# Tuning an antibody against a HicB family antitoxin

The target is a type II toxin-antitoxin system HicB family antitoxin from Segatella.

Target sequence: MMEKIIVDVAWCDRNYGGSLGSNVPGAVVFTAPTLEALQKEAKESLEFHIEGLMENGEDVPEWLKNGDYEFEYNIIR

Starting antibody Fv, numbered sequentially along each chain: VH: EVQLVQSGAEVKKPGESLKISCKGSGYTFTRSWIGWVRQMPGKGLEWMGIINIYRSEIRYSPSFQGQVTISADKSITTAYLQWSSLKASDTAMYYCARPWYGSDVGPFDLWGQGTLVTVSS VL: DIVMTQTPLSSPVTLGQPASISCRSSQSLLLVTDYYLLSWLQQRPGQPPRLLIYEASNRFSGVPDRFSGSGAGTDFTLKISRVEAEDVGVYYCMQYLQLPHTFGGGTKVEIK

Backbone model:
């Protein structure tokens, strides 16, 4: 069963901003000029974040390490 | 040990070219963004631009677009800031910095030691 | 561009006394819910900047608990509860909601 990672999305005057939901440990934030580009930034930012958590010896849920997740985008404003 | 190490101080004349470097280690440098920040003598901080080392994708501040070139060589884990023709007004300290989130936006959790560039006639 | 306005420009403080630094943005720094994309940096004399506070109020790893950040919308504050000699330097706020990122003009904290 795939975990769902909620991506909260907002328009911030000149760009979109996004953040990942609370089932991801820590904060992951990114921006992009378009919604299509935001999807790429979400993936890359999460992958970088996971690597950082593991390098620091922090607990990382197995489903994150295994890539057993899908993004679900939630446009807040 | 996670760090950004910059090239040494430079003393140049107007019209000369210059390329300074920022070498990252101890983390996945090629997957992250590296930003450049200018600090003119006695002044505050200015965001110049940022590069995704993996994609070679660059975002410039409008104030620096066309004034400098940001680049990287992922094979040696190094980002660069380059001028084709230096001006006296380019005299400043230049920092490289890493966005904490691994995205094109700060906050900047890791900073290089800075490279002092002095341009004088 | 988002304009960041810092006050005061200089904050001379007696050792052990509090310091308070204000930063105002020309527009809201809210991303979503309670995420305000504002950081505070410390630059000690002769050193590169160092991250203190992110998302307006979260203390970065290794930062002493005498540093605290607060605020929302366009109005943010950095407080040092008891200034120590090592806290001398210039403090900057930085917004990271939009590109280009922009900084406040800096506040010099010094011991009087």
């Amino acid at each position: 069963m795939m975990e769902k990672i909620i991506v909260d999305v907002a328009w911030c005057d000149r760009n979109y901003g996004g953040s990942l939901g609370s089932n991801v440990p820590g904060a992951v934030v990114f921006t992009a000029p378009t919604l299509e580009a935001l999807q790429k930034e979400a993936k890359e930012s999460l992958e970088f974040h996971i690597e950082g958590l593991m390098e620091n010896g922090e607990d990382v849920p197995e489903w994150l390490k295994n890539g057993d997740y899908e993004f679900e985008y939630n446009i807040i404003r | 040990e996670v760090q950004l190490v910059q090239s040494g101080a430079e003393v140049k004349k107007p019209g000369e070219s210059l390329k300074i470097s920022c070498k990252g280690s101890g983390y996945t440098f090629t997957r992250s963004w590296i930003g450049w920040v200018r600090q003119m003598p006695g002044k505050g901080l200015e965001w110049m631009g940022i590069i995704n080392i993996y994609r070679s994708e660059i975002r410039y501040s409008p104030s620096f677009q066309g004034q400098v070139t940001i680049s990287a060589d992922k094979s040696i884990t190094t980002a660069y800031l380059q001028w084709s023709s230096l001006k006296a007004s380019d005299t400043a300290m230049y920092y490289c910095a890493r966005p904490w989130y691994g995205s094109d936006v700060g906050p900047f959790d890791l900073w290089g030691q800075g490279t002092l560039v002095t341009v004088s006639s | 561009d988002i304009v960041m306005t810092q006050t005061p420009l200089s904050s001379p403080v007696t050792l052990g006394q509090p310091a308070s630094i204000s930063c105002r943005s020309s527009q809201s720094l809210l991303l979503v819910t309670d995420y305000y994309l504002l950081s505070w940096l410390q630059q000690r004399p002769g050193q590169p900047p160092r991250l203190l506070i992110y998302e307006a109020s979260n203390r970065f790893s290794g930062v002493p608990d005498r540093f605290s950040g607060s605020g929302a919308g366009t109005d943010f504050t950095l407080k040092i509860s008891r200034v120590e000699a090592e806290d001398v330097g210039v403090y900057y706020c930085m917004q990271y909601l939009q590109l280009p990122h922009t900084f406040g003009g800096g506040t010099k904290v010094e011991i009087k």

All structures and binding changes here are computational predictions, not laboratory observations.

## Heavy-chain W100R / light-chain T33N

Does W100R/T33N make the antibody stick better to the target?

Prediction: Yes, binding improves, and this variant becomes the incumbent. In CDR-L1, light-chain Thr33 has no stable contact, whereas asparagine's longer amide side chain hydrogen-bonds to target Asp8. In CDR-H3, heavy-chain Trp100 only grazes target Phe48, and arginine finds no lasting partner. Heavy-chain Thr28 also gains hydrogen bonds to target Glu55. The new bonds plausibly help, but neither mutation can be credited alone.

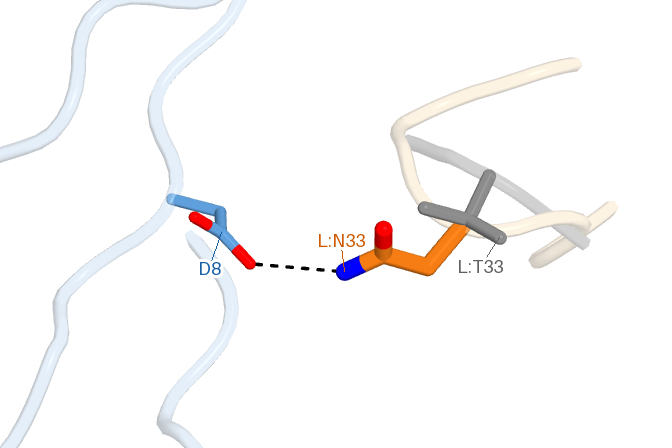
Light-chain T33N beside target Asp8, with the old side chain gray, the new one orange and the target blue. Each close-up shows one of several predicted models, with close polar atoms joined by dashes; the text follows the consensus of the predictions, so the two can differ.

## Heavy-chain N52V / light-chain L97Y

Does N52V/L97Y retain, exceed or fall short of the incumbent's binding?

Prediction: It falls far short. Heavy-chain Asn52 in CDR-H2 hydrogen-bonds to target Glu44, which valine's nonpolar side chain cannot do. In CDR-L3, light-chain Tyr97 still rests against target Cys12 but loses leucine's backbone hydrogen bond to target Asn15.

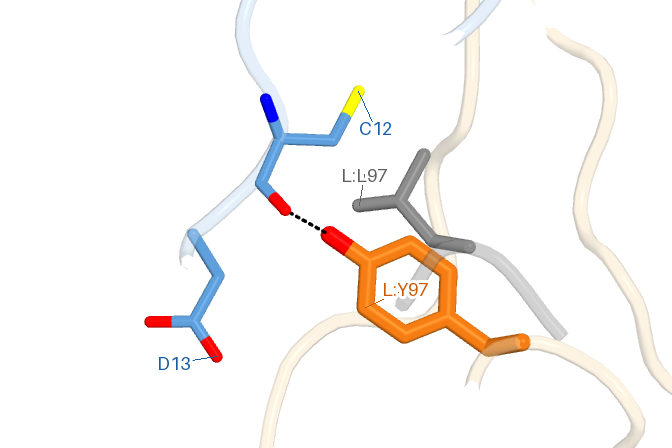
Light-chain L97Y beside target Cys12 and Asp13.

## Light-chain L31Y/Q98N

Is the L31Y/Q98N version a better binder than the incumbent?

Prediction: No, it is much poorer. Light-chain Leu31 nestles against target Gly17 and Val29, while light-chain Gln98 hydrogen-bonds to the backbone of target Cys12. Tyrosine may be too bulky, or asparagine too short, but the variant cannot be placed reliably, so its contacts are unknown.

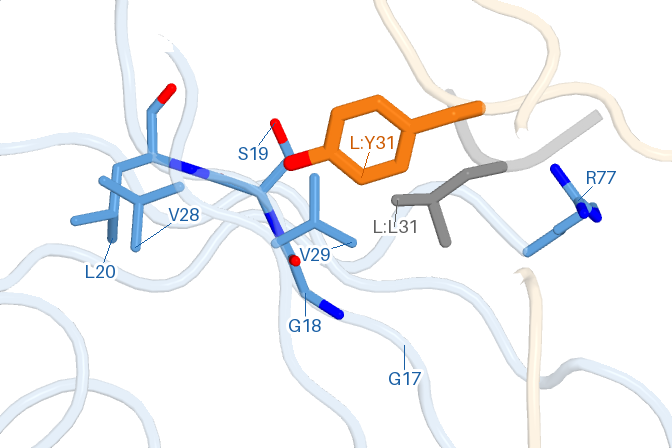
Light-chain L31Y, overlaid on the earlier design's pose, near target Gly17, Val29 and Arg77.

## Heavy-chain T28H/E57K

Is T28H/E57K worth pursuing for binding?

Prediction: No, it binds worse. In CDR-H1, heavy-chain His28 merely brushes target Glu51 and Glu55, giving up threonine's hydrogen bonds to the latter. Replacing heavy-chain Glu57 removes a negative charge near target Glu41, but lysine forms no salt bridge there. The lost bonds may outweigh any relief from repulsion.

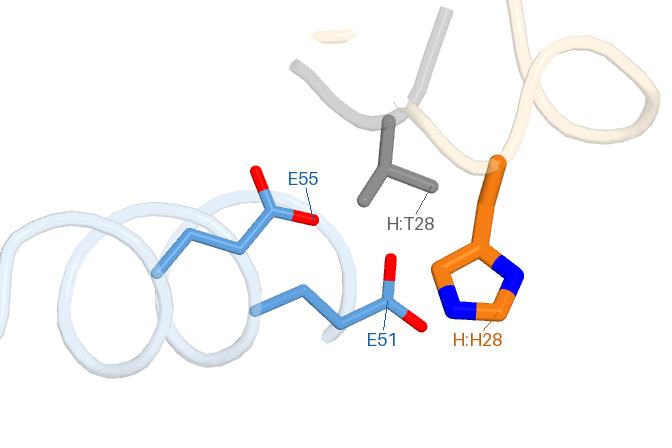
Heavy-chain T28H beside target Glu51 and Glu55.

## Heavy-chain Y27P/N52T

Does Y27P/N52T tighten the antibody's hold?

Prediction: No, it weakens binding. Heavy-chain Pro27 meets target Glu55 more fully than tyrosine does, but neighboring heavy-chain Thr28 loses its backbone hydrogen bond to that glutamate. Heavy-chain Thr52 lacks asparagine's bond to target Glu44, suggesting that this position needs reach as well as polarity.

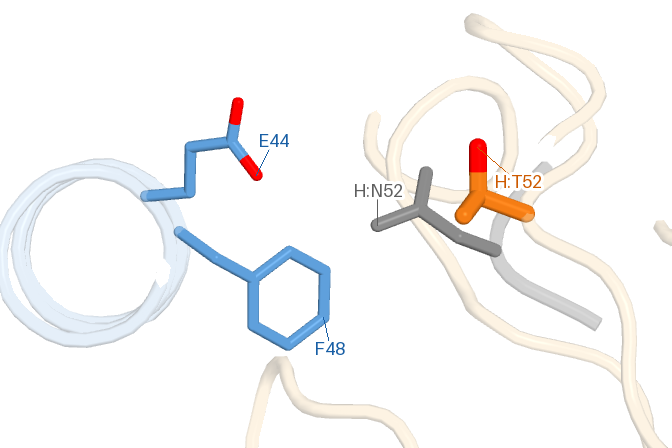
Heavy-chain N52T beside target Glu44 and Phe48.

## Heavy-chain I53V / light-chain Y96T

Does I53V/Y96T match, exceed or fall short of the incumbent?

Prediction: It exceeds it by a wide margin and becomes the incumbent, keeping W100R/T33N. Neither heavy-chain position 53 in CDR-H2 nor light-chain position 96 in CDR-L3 holds a target contact before or after. Elsewhere, heavy-chain Thr28 gains a hydrogen bond to target Glu51 and light-chain Val32 settles against target Ala10, while heavy-chain Arg31 loses its salt bridge to target Glu51. The smaller side chains may let the loops adjust, but the contacts do not explain so large a gain.

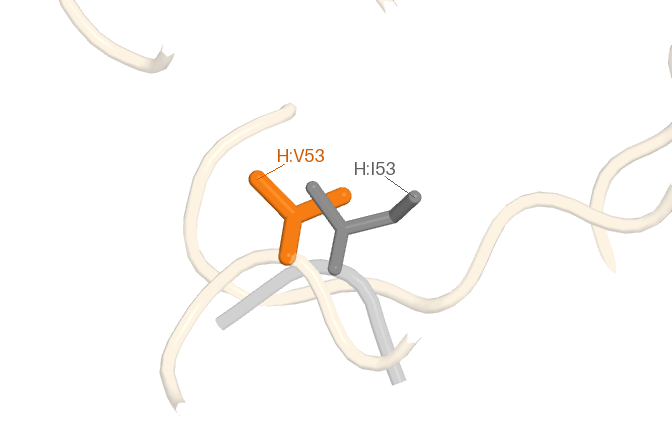
Heavy-chain I53V, with no target residue near enough to draw.

## Heavy-chain W33L / light-chain L97H

Is W33L/L97H a better binder than the incumbent?

Prediction: No, it is far poorer. Heavy-chain Trp33 in CDR-H1 lies against target Phe48, an aromatic pairing that the smaller leucine does not replace. Light-chain His97 only skims target Cys12 and loses the backbone bond to target Asn15.

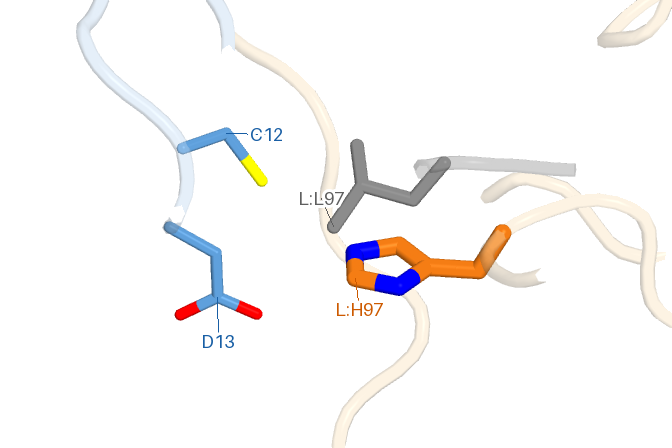
Light-chain L97H beside target Cys12 and Asp13.

## Heavy-chain G102P/S103G

Is G102P/S103G worth taking further?

Prediction: No, it binds much worse. In CDR-H3, heavy-chain Pro102 presses on target Phe48, which glycine hardly reaches. However, replacing heavy-chain Ser103 removes a hydrogen bond to the backbone of target Val29 and contact with target Phe30. Moving the flexible glycine and adding a rigid proline may also reshape the loop.

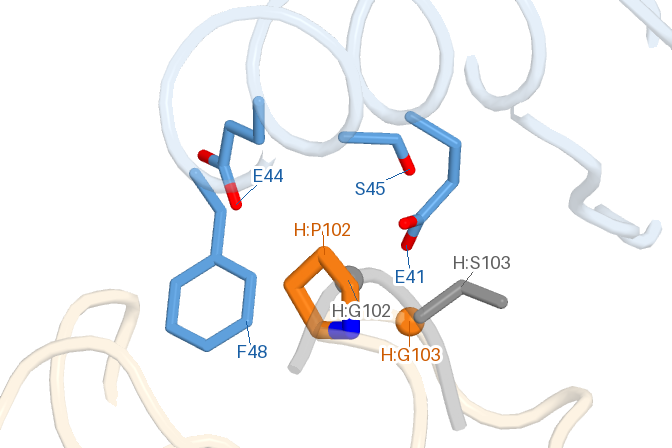
Heavy-chain G102P/S103G near target Glu41, Glu44, Ser45 and Phe48, with the old binder overlaid on the new pose.

## Heavy-chain T28H / light-chain L31I

Does T28H/L31I help the antibody stick?

Prediction: No, binding worsens. Heavy-chain His28 keeps threonine's hydrogen bonds to target Glu55 this time but lets go of target Glu51. Light-chain Ile31 keeps leucine's contacts with target Gly17 and Arg77 but loses target Val29, so even a change in branching may matter.

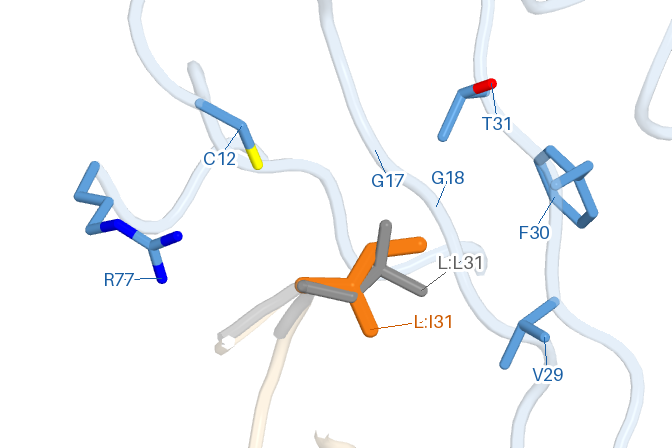
Light-chain L31I near target Gly17, Val29 and Arg77.

## Light-chain V32I/N33G

Does V32I/N33G retain, exceed or fall short of the incumbent's binding?

Prediction: It falls far short. Like valine, light-chain Ile32 lies along the target strand carrying Asp8 and Ala10. Light-chain Gly33 has no side chain to replace asparagine's hydrogen bonds to target Asp8 and Ser19, which seems the likelier cost.

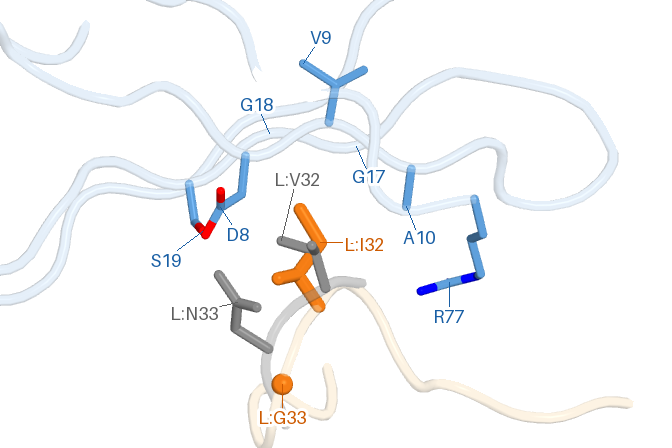
Light-chain V32I/N33G near target Asp8, Ala10, Gly18 and Ser19.

## Heavy-chain V105W / light-chain L31V

Does the V105W/L31V version outperform the incumbent?

Prediction: No, it is a much poorer binder. In CDR-H3, heavy-chain Trp105 trades valine's contact with target Thr31 for a hydrogen bond to target Glu41. Light-chain Val31 keeps leucine's partners. These local changes explain little, though heavy-chain Thr28 loses its bond to target Glu51, hinting at a wider shift.

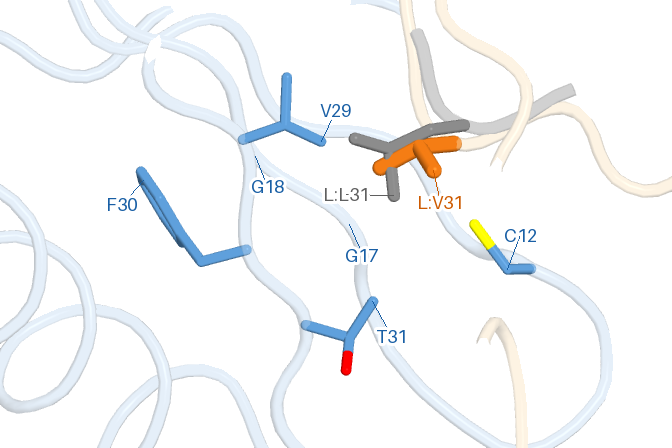
Light-chain L31V near target Gly17 and Val29.

## Heavy-chain G102P / light-chain N33G

Is G102P/N33G worth pursuing for binding?

Prediction: No, it binds far worse. Heavy-chain Pro102 leans on target His49, which glycine only grazes, while light-chain Gly33 again forfeits the bonds to target Asp8 and Ser19. Each mutation has now fared poorly in two pairings, making both suspect.

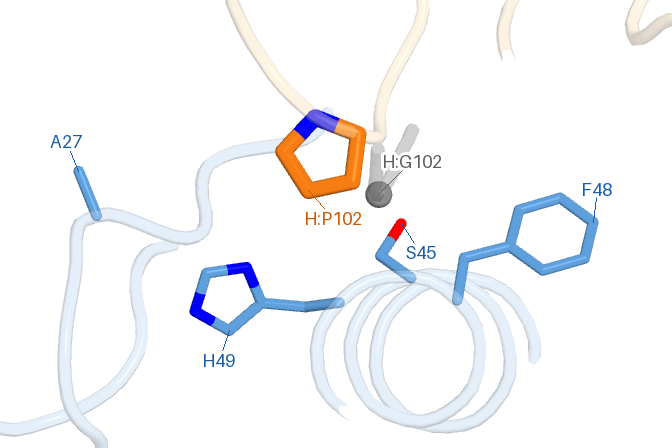
Heavy-chain G102P near target Ala27, Ser45, Phe48 and His49.

## Heavy-chain S32G/Y101W

Does S32G/Y101W strengthen binding?

Prediction: No, it weakens it greatly. Heavy-chain position 32 only brushes target Phe48 either way. Heavy-chain Tyr101 lies against the target helix at His49, Gly52 and Leu53 and hydrogen-bonds to target Glu58. Tryptophan, larger and lacking the hydroxyl, contacts target Val29 instead, probably a poor exchange.

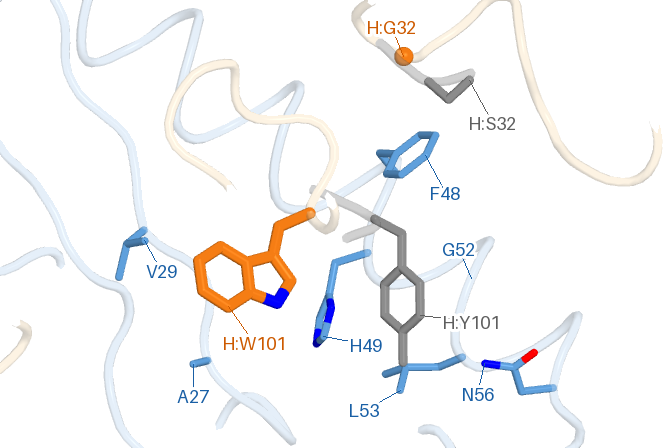
Heavy-chain S32G/Y101W near target Val29, Phe48, His49, Gly52 and Leu53.

## Heavy-chain G102N / light-chain L30T

Does G102N/L30T match, surpass or trail the incumbent?

Prediction: It trails far behind. Heavy-chain Asn102 makes the same glancing contacts as glycine. Light-chain Thr30 keeps the backbone bond to target Arg77 but loses leucine's packing against it. Together with the proline variants, this suggests that CDR-H3 may need glycine's backbone freedom.

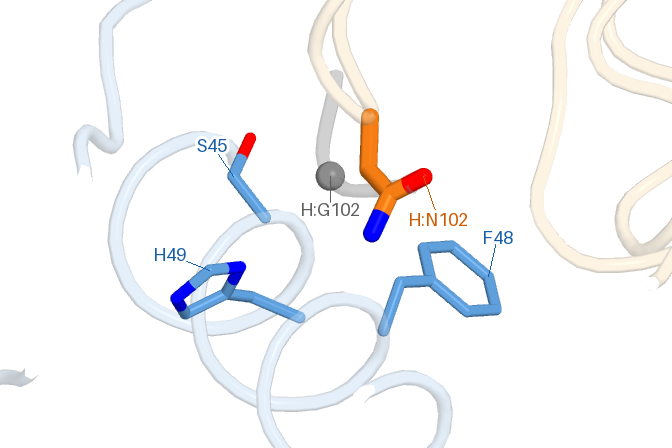
Heavy-chain G102N near target Ser45, Phe48 and His49.

## Heavy-chain N52D / light-chain F60A

Is N52D/F60A a better binder than the incumbent?

Prediction: No, it is far poorer. Heavy-chain Asp52 loses the bond to target Glu44, replacing a hydrogen-bond donor with a negative charge that may repel it. Light-chain position 60 in CDR-L2 has no stable target contact either way, so any effect there is probably indirect.

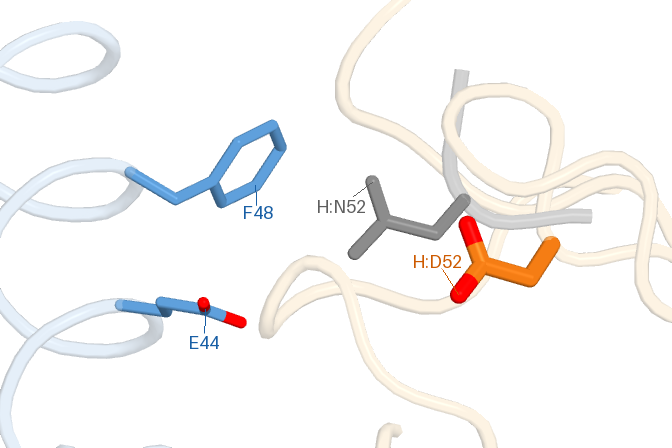
Heavy-chain N52D beside target Glu44 and Phe48.

## Heavy-chain I53V/W100R with light-chain T33N/Y96T

The best design carries these four mutations. Its interface is confidently modelled, and it is predicted to bind far better than the starting antibody.

Final sequence: VH: EVQLVQSGAEVKKPGESLKISCKGSGYTFTRSWIGWVRQMPGKGLEWMGIINVYRSEIRYSPSFQGQVTISADKSITTAYLQWSSLKASDTAMYYCARPRYGSDVGPFDLWGQGTLVTVSS VL: DIVMTQTPLSSPVTLGQPASISCRSSQSLLLVNDYYLLSWLQQRPGQPPRLLIYEASNRFSGVPDRFSGSGAGTDFTLKISRVEAEDVGVYYCMQTLQLPHTFGGGTKVEIK

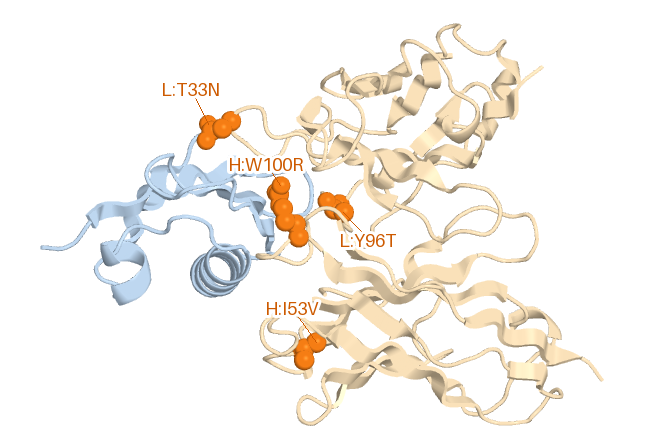
The final complex, with the target pale blue, the antibody pale orange and the mutated side chains as orange spheres.

Because every variant pairs two mutations, the preferences at single positions are inferences.

Along the target's acidic helix, the predictions favor hydrogen-bond donors and positive charges. Heavy-chain Thr28 serves target Glu51 and Glu55, heavy-chain Asn52 serves target Glu44, and heavy-chain Arg31, Arg55 and Arg59 supply salt bridges. Aromatic rings complete this patch, with heavy-chain Trp33 and Tyr54 on target Phe48, and heavy-chain Tyr101 on target His49 and Leu53.

On the target's strands and adjoining loops, they favor aliphatic side chains of well-matched shape: light-chain Leu30, Leu31, Val32 and Leu97, and heavy-chain Val105. Polar anchors accompany them, notably light-chain Asn33 at target Asp8 and Ser19, and light-chain Gln98 and heavy-chain Ser103 on the target's backbone.

The predictions argue against removing these anchors, adding bulk beside target Val29, placing an acid near target Glu44 or replacing heavy-chain Gly102. They favor keeping those contacts while trying smaller side chains just outside the interface, as at heavy-chain position 53 and light-chain position 96 together.